# Designing a minibinder against a YcgL domain

Our target was a YcgL domain-containing protein from Gammaproteobacteria.

Target sequence: MKCTVFKSTRRDYTYLYLRDDLELEDIPEELRQLLGDTAEIMTLELSADRPLAQENVESVIANLETEGYHLQLPPKDDPSGWLDLPSAKETK

Starting binder: SNLTAYDAYIILQRMITYYDTIPLEKMEELLEEILKSIMRMAKEGKISKKKFRKLMRLYKEAVRLYEEKKAQ

Here is the predicted structure of the unmutated complex.
Amino acid sequence: MKCTVFKSTRRDYTYLYLRDDLELEDIPEELRQLLGDTAEIMTLELSADRPLAQENVESVIANLETEGYHLQLPPKDDPSGWLDLPSAKETK
Amino acid sequence: SNLTAYDAYIILQRMITYYDTIPLEKMEELLEEILKSIMRMAKEGKISKKKFRKLMRLYKEAVRLYEEKKAQ
């Protein structure tokens, strides 16, 4: 499954995966407004046997097939610890 | 230049897992942006020492894959 990953400039920790045959104008207007300007990060060819960090690759592929896009929202829980609040604060 | 530590983590993990599908020019651009962002966060005290080491480990692995792909 070929897609392009965009980062929202308006919302931290938010990414859009867009199916290769679509353009940003093809996603719902409400979603475009939520994301604001976006920055293209990379193109991926997803496969179910290669996992994604912080996302379920099978769910991403399914959404790309059915909707043409997948929205990766900030995780509610962060077991990896990457979403520290602003100041993980100095290591000593 | 405005990448968070989470952005760097996500992008590096994507590169390491899917590097065979990513153009070399794009990998180079991302690696430059990621390193700048990691160093900026460290200079500004916005990243813990533990996260800095983890990001640098992932960065070095992504660079190794980039160099391997570049050399064919």
């Amino acid at each position: 499954m070929k897609c392009t990953v965009f980062k929202s400039t308006r919302r931290d920790y938010t990414y859009l995966y867009l199916r290769d045959d679509l353009e940003l104008e093809d996603i719902p207007e409400e979603l475009r407004q939520l994301l604001g300007d976006t920055a293209e990060i990379m193109t991926l060819e997803l496969s179910a046997d290669r996992p994604l960090a912080q996302e379920n690759v099978e769910s991403v592929i399914a959404n790309l097939e059915t909707e043409g896009y997948h929205l990766q929202l900030p995780p509610k829980d962060d077991p990896s610890g990457w979403l520290d609040l602003p100041s993980a604060k100095e290591t000593k | 230049s405005n990448l968070t530590a989470y952005d760097a983590y996500i992008i590096l993990q994507r590169m390491i897992t899917y590097y065979d599908t990513i153009p070399l020019e794009k990998m180079e651009e991302l690696l430059e942006e990621i390193l700048k962002s990691i160093m900026r966060m460290a200079k500004e005290g916005k990243i813990s020492k533990k996260k800095f080491r983890k990001l640098m480990r992932l960065y070095k692995e992504a660079v190794r894959l980039y160099e391997e792909k570049k050399a064919q």

Every structure and every change in binding you will see was predicted by computation rather than measured.

## 1. R14I

With R14I, the predicted grip on the target tightened. The binder's Arg14 had hydrogen-bonded to target Tyr17 and the Ala53 backbone while touching Met42, Leu44 and Leu52. Isoleucine kept only Met42, though binder Thr21 now reached Leu44. Perhaps this greasy patch preferred a compact hydrocarbon to a partly buried charge. We carried the mutation forward.

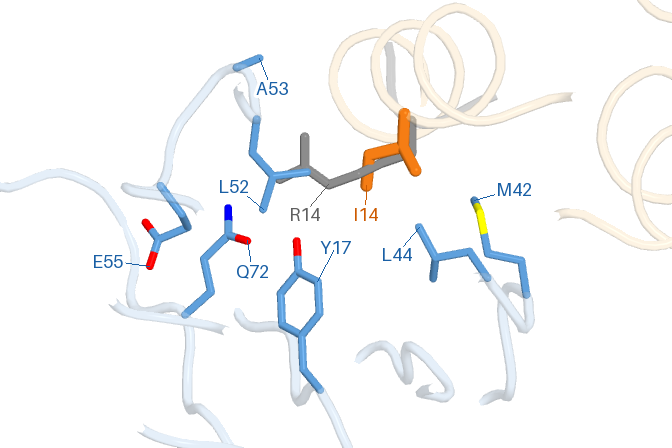
R14I near target Tyr17, Met42, Leu44, Leu52 and Ala53, with the old side chain gray, the new one orange and target residues blue. In every panel, a dashed line is a polar contact in that particular model; a bond that most other predictions lack is treated as absent in the text.

## 2. K26R, M27L, K50R and K51R

After K26R, M27L, K50R and K51R, predicted affinity improved. Binder Arg26 kept lysine's contact with target Met42 and added hydrogen bonds to the Glu40 and Ile41 backbone, plausibly because arginine offers more donors. Binder Arg51 retained the contacts with target Gly81 and Trp82, while positions 27 and 50 made no lasting contact. No single mutation could claim the credit, and all four went forward.

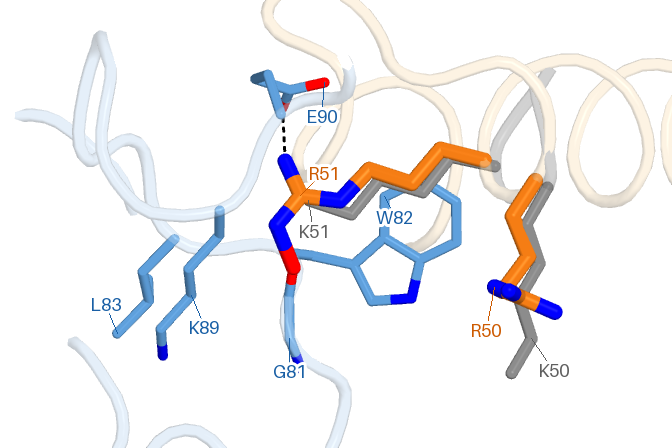
K51R and K50R, with target Gly81, Trp82 and Leu83.

## 3. Y9V, Y18I, R26K and I47M

For Y9V, Y18I, R26K and I47M, predicted affinity fell far below the best design so far. The complex could not be modelled reliably, so we had only the old contacts to go on. Binder Tyr18 had lain against target Leu44, Glu45, Leu46, Arg50 and Leu52, Tyr9 against Trp82, and Arg26 against Met42. Losing two aromatic rings was a plausible cause. We dropped the variant.

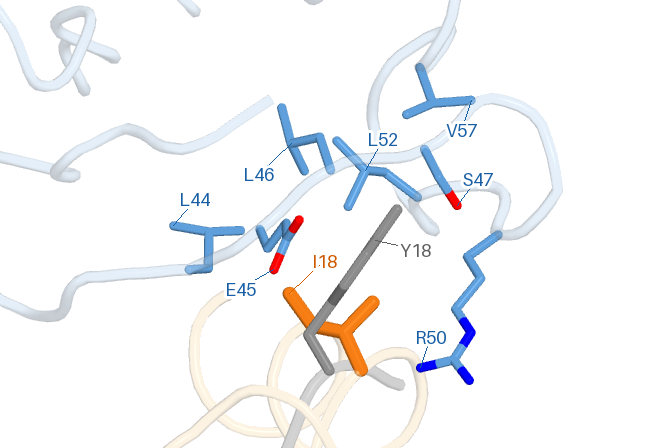
Y18I, with target Leu44, Glu45, Leu46, Arg50 and Leu52.

## 4. Y18L, R26L, L30R and L55V

The Y18L, R26L, L30R and L55V variant had a much looser predicted grip. Binder Leu18 touched only target Leu44 and Arg50, and without a hydroxyl it lost tyrosine's bonds to the Ser47 and Arg50 backbone. Leu26 also gave up its hydrogen bonds. Arg30's new bond to the target's Ile41 backbone apparently could not compensate, and we kept none of these mutations.

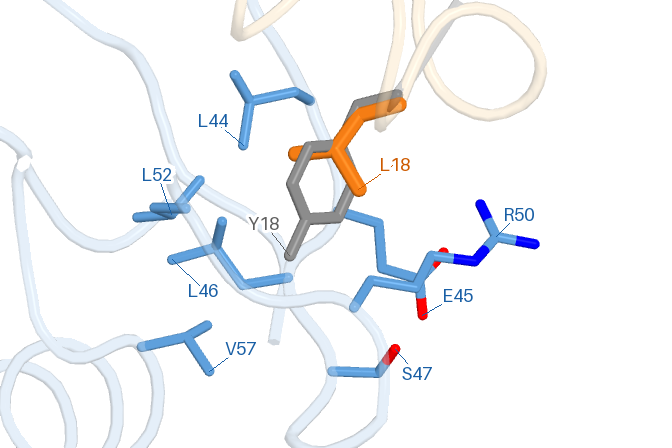
Y18L, with target Leu44, Ser47, Arg50 and Leu52.

## 5. Y6E and Q13N

Predicted affinity after Y6E and Q13N was sharply reduced. Binder Tyr6 had nestled among target Tyr13, Tyr15, Pro75 and Trp82. Of these, glutamate kept only Tyr13, and although it bonded to the Asp84 backbone, it brought two negative charges together. Binder Asn13 still touched target Ala53, making position 6 the likelier cause. We set both aside.

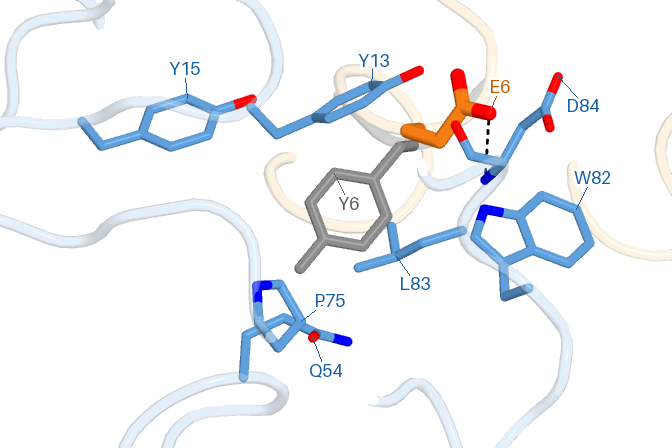
Y6E, with target Tyr13, Tyr15, Pro75, Trp82 and Asp84.

## 6. I10S, T17M, P23L and R51D

With I10S, T17M, P23L and R51D, modelled affinity dropped steeply against the best design so far. Binder Ser10 hydrogen-bonded to target Gln54 but lost Tyr15, and Asp51 left Gly81 and Trp82 for Leu83 and Leu85. Binder Met17 and Leu23 gained contacts with target Pro51 and Thr43, respectively. The lost aromatic contacts may have mattered more, and the variant went no further.

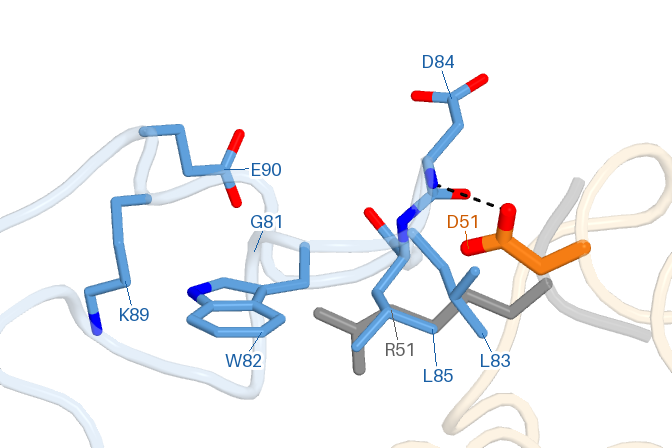
R51D, with target Gly81, Trp82, Leu83 and Leu85.

## 7. I10L

I10L alone loosened the predicted grip. Leucine touched the same target residues, Tyr15 and Gln54, and small gains elsewhere came with the loss of binder Thr21's contact with target Leu44. The contacts gave no clear explanation, though isoleucine's branching near the backbone may simply fit better. Ile10 stayed.

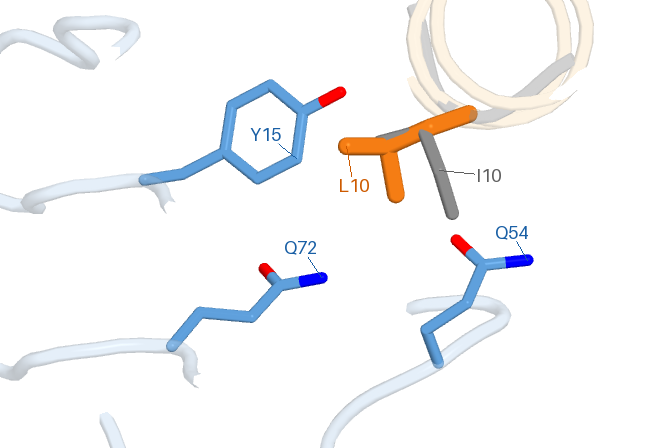
I10L, with target Tyr15, Gln54 and Gln72.

## 8. L30M, R51L, K54R and L55I

After L30M, R51L, K54R and L55I, computed affinity was greatly reduced. Binder Arg54 stayed against target Trp82, but Leu51 and Ile55 both lost it, and Leu51 could not keep the hydrogen bond to Gly81. Binder Met30 left target Met42 and only grazed Ile41. Thinner cover over the tryptophan probably contributed. We discarded the set.

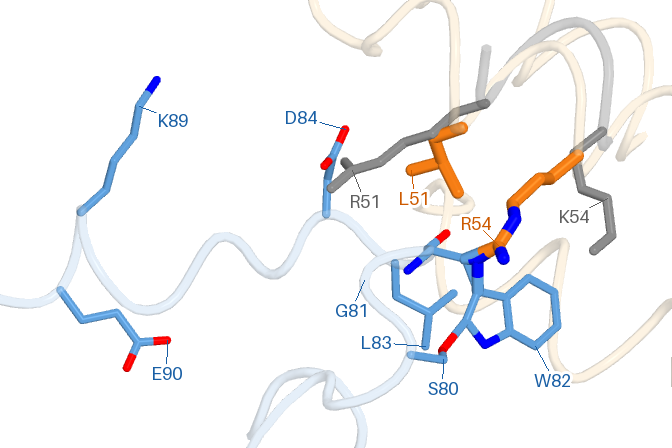
R51L and K54R, with target Gly81, Trp82 and Leu83.

## 9. Y6F, I10M, D20V and K54H

For Y6F, I10M, D20V and K54H, predicted affinity fell well below the best design so far. Binder Phe6, Met10 and His54 kept most of the old contacts. Val20, however, lost the salt bridge to target Arg50, and nearby binder Tyr18 and Thr21 each lost a hydrogen bond. That polar cluster may explain the result, but no variant isolated it. Nothing was retained.

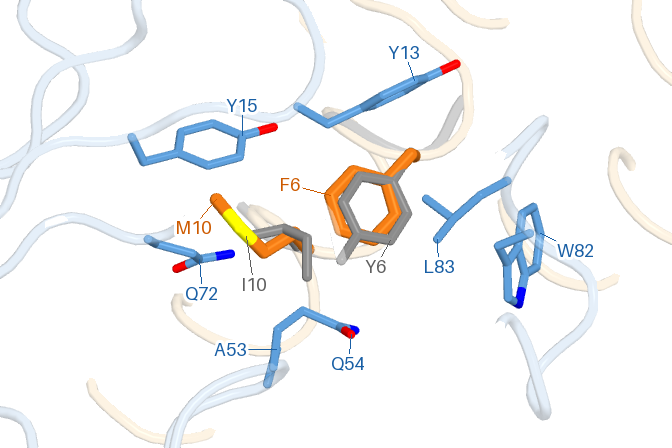
Y6F and I10M, with target Tyr13, Tyr15, Gln54 and Trp82.

## 10. I10Q and T21Q

The I10Q and T21Q variant was predicted to hold the target more loosely. Binder Gln10 kept target Tyr15 and hydrogen-bonded to Gln72, but left Gln54. Binder Gln21 kept target Glu45 but lost Leu44. A new hydrogen bond must repay the cost of shedding water, and perhaps this one did not. We kept the earlier residues.

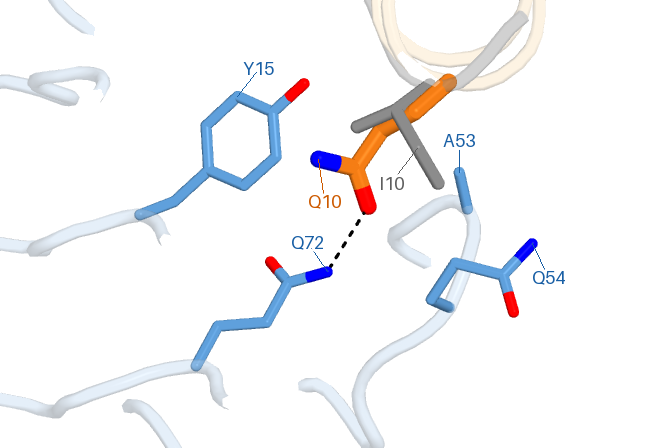
I10Q, with target Tyr15, Ala53, Gln54 and Gln72.

## 11. L30Q

Predicted affinity after L30Q was essentially unchanged. Glutamine exchanged leucine's contact with target Met42 for contact with Ile41 and a hydrogen bond to its backbone. Meanwhile, binder Arg26 lost its own bond to that residue, so the trade may have been even. Leu30 remained.

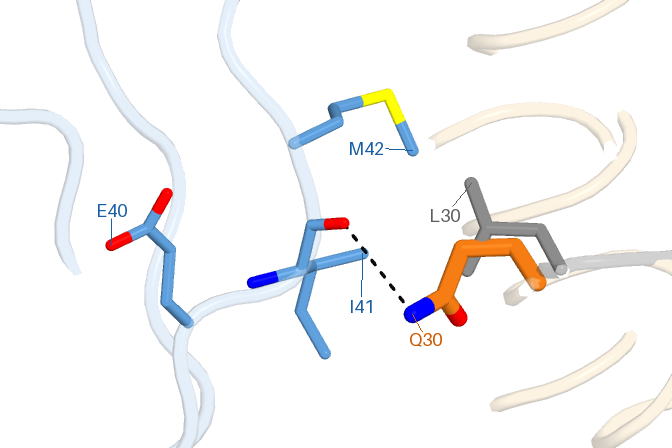
L30Q, with target Glu40, Ile41 and Met42.

## 12. T4N and E67R

With T4N and E67R, predicted affinity rose above the best design so far. Binder Asn4 brushed target Asp12 and Tyr13, where threonine had brushed only Tyr13, and position 67 made no lasting contact either way. These contacts did not explain the gain, although a more positive binder might suit this acidic target. We carried both forward.

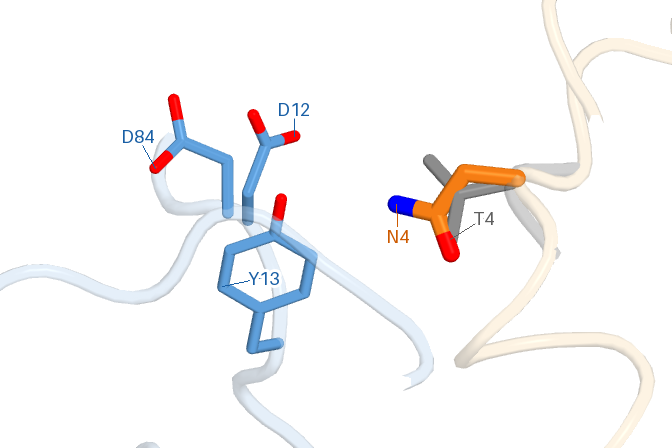
T4N, with target Asp12, Tyr13 and Asp84.

## 13. I11M

I11M made the modelled grip far looser. Methionine kept isoleucine's contact with target Ile41 and added Met42, but binder Ile22 lost Met42 and Thr21 lost Leu44. The longer side chain may have disturbed its neighbours' fit, so an extra contact was no guarantee of progress. Ile11 stayed.

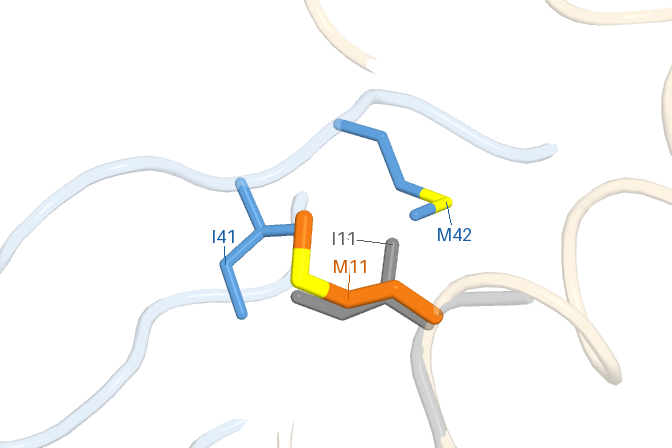
I11M, with target Ile41 and Met42.

## 14. L3W and Y9F

After L3W and Y9F, predicted affinity was about the same. Binder Trp3 rested against target Lys7, which leucine had only skimmed. Binder Phe9 kept target Trp82 and added Gln54, suggesting that the tyrosine hydroxyl was dispensable here. We adopted neither mutation.

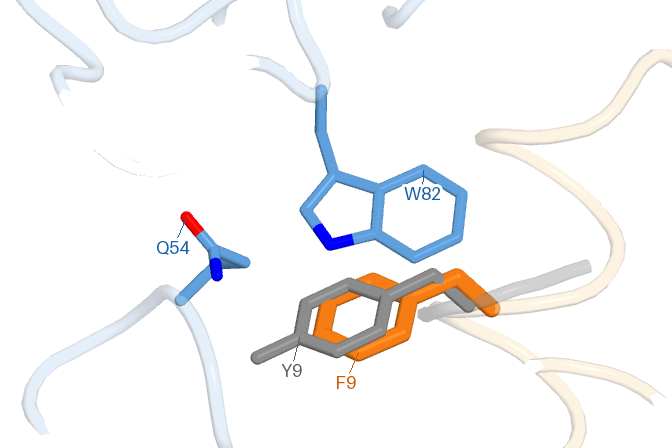
Y9F, with target Gln54 and Trp82.

## 15. Y6P, I22M, R51Q and K54M

For Y6P, I22M, R51Q and K54M, computed affinity sank far below the best design so far. Binder Pro6 touched target Tyr13 and Trp82 but lost Tyr15, Pro75 and Leu83, and proline can also strain a helix. Gln51 lost the bonds to the target's Gly81 and Trp82 backbone, and Met54 left Trp82, while Met22 kept its partners. Several losses could have added up, and we dropped the variant.

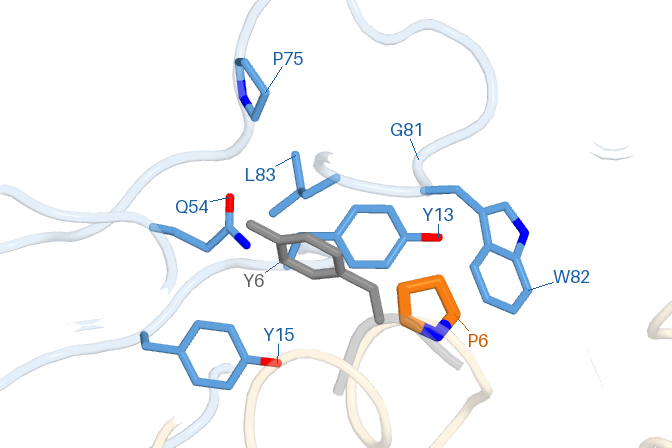
Y6P, with target Tyr13, Tyr15, Pro75, Trp82 and Leu83.

## 16. I10T, I11F, R51W and L55I

With I10T, I11F, R51W and L55I, the predicted grip loosened. Binder Thr10 made only glancing contact with target Tyr15 and Gln54, while Phe11 spread onto Tyr15 and Met42. Binder Trp51 lay against target Trp82 without arginine's hydrogen bonds, and Ile55 again lost contact. The added rings apparently did not cover these losses, and none of the four stayed.

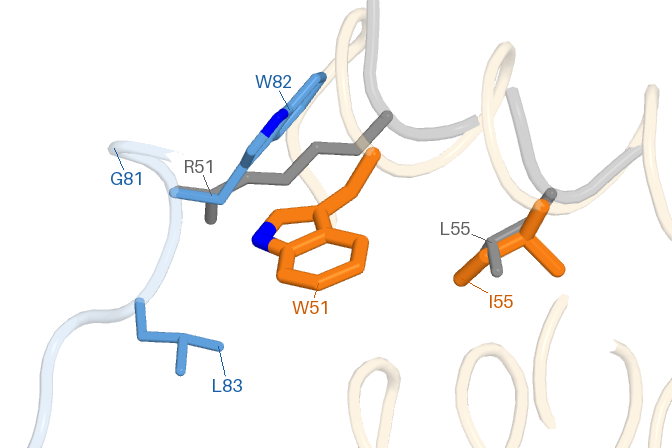
R51W and L55I, with target Gly81, Trp82 and Leu83.

## 17. Q13R and K54Q

Predicted affinity after Q13R and K54Q was reduced. Binder Arg13 still touched target Ala53, and binder Gln54 still touched Trp82. Binder Ile10 lost the target's Gln54, but other contacts appeared, leaving no obvious explanation. We set the pair aside.

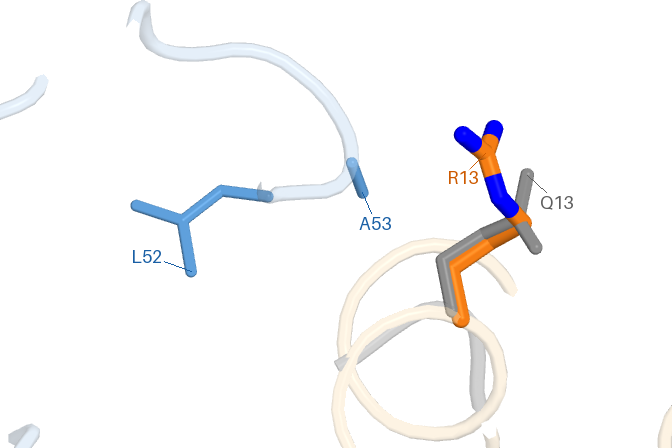
Q13R, with target Leu52 and Ala53.

## 18. Y18L and L30I

For Y18L and L30I, predicted affinity fell far short of the best design so far. Binder Leu18 again reached only target Leu44 and Arg50, with no hydrogen bonds. Ile30 kept target Met42 and added Ile41. Since position 30 had tolerated even glutamine, losing the tyrosine was the likelier cause. We kept neither mutation.

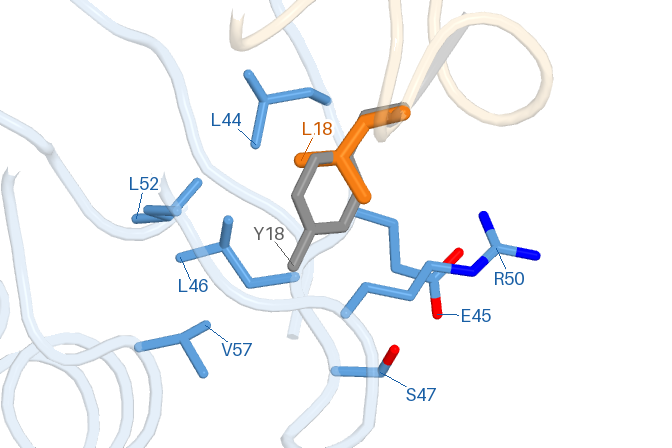
Y18L, with target Leu44, Glu45, Leu46, Ser47, Arg50 and Leu52.

## What this target wants

The best design overall was variant 12, carrying T4N, R14I, K26R, M27L, K50R, K51R and E67R. It had a confidently modelled interface and was predicted to bind far better than the start.

Final binder: SNLNAYDAYIILQIMITYYDTIPLERLEELLEEILKSIMRMAKEGKISKRRFRKLMRLYKEAVRLYREKKAQ

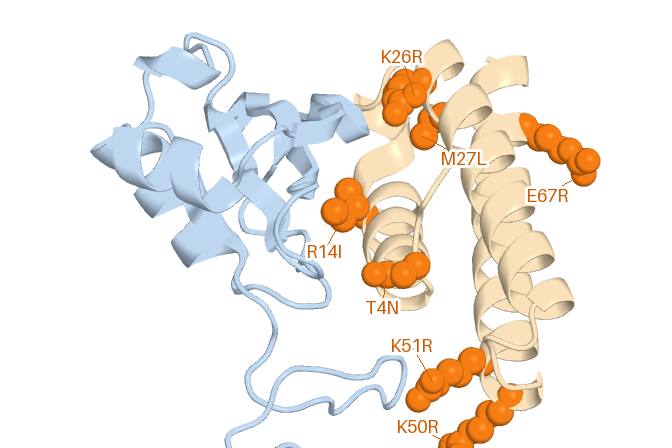
The final complex, with the target pale blue, the binder pale orange and side chains that differ from the start as orange spheres.

So what did the predictions favor? Along the binder's first helix, they favored Tyr18, with its broad contact and hydrogen bonds around target Leu44 to Leu52, and Tyr6, beside target Tyr13, Tyr15 and Pro75. Every variant replacing either scored far worse, though always with other mutations present. Single mutations supported compact, branched isoleucines at binder positions 10, 11 and 14, facing target Tyr15, Ile41 and Met42.

Around that core, the favored design used binder Arg26 and Arg51 to hydrogen-bond to the target backbone, and Asp7 and Asp20 to pair with target Lys7 and Arg50. An aromatic ring at binder position 9, together with Arg51, Lys54 and Leu55, covered target Trp82. Positions 3 and 30 appeared more forgiving.

The predictions argued against trading the two key tyrosines for smaller side chains, placing an acid near target Asp84, uncovering Trp82, or lengthening binder position 11 just to gain a contact.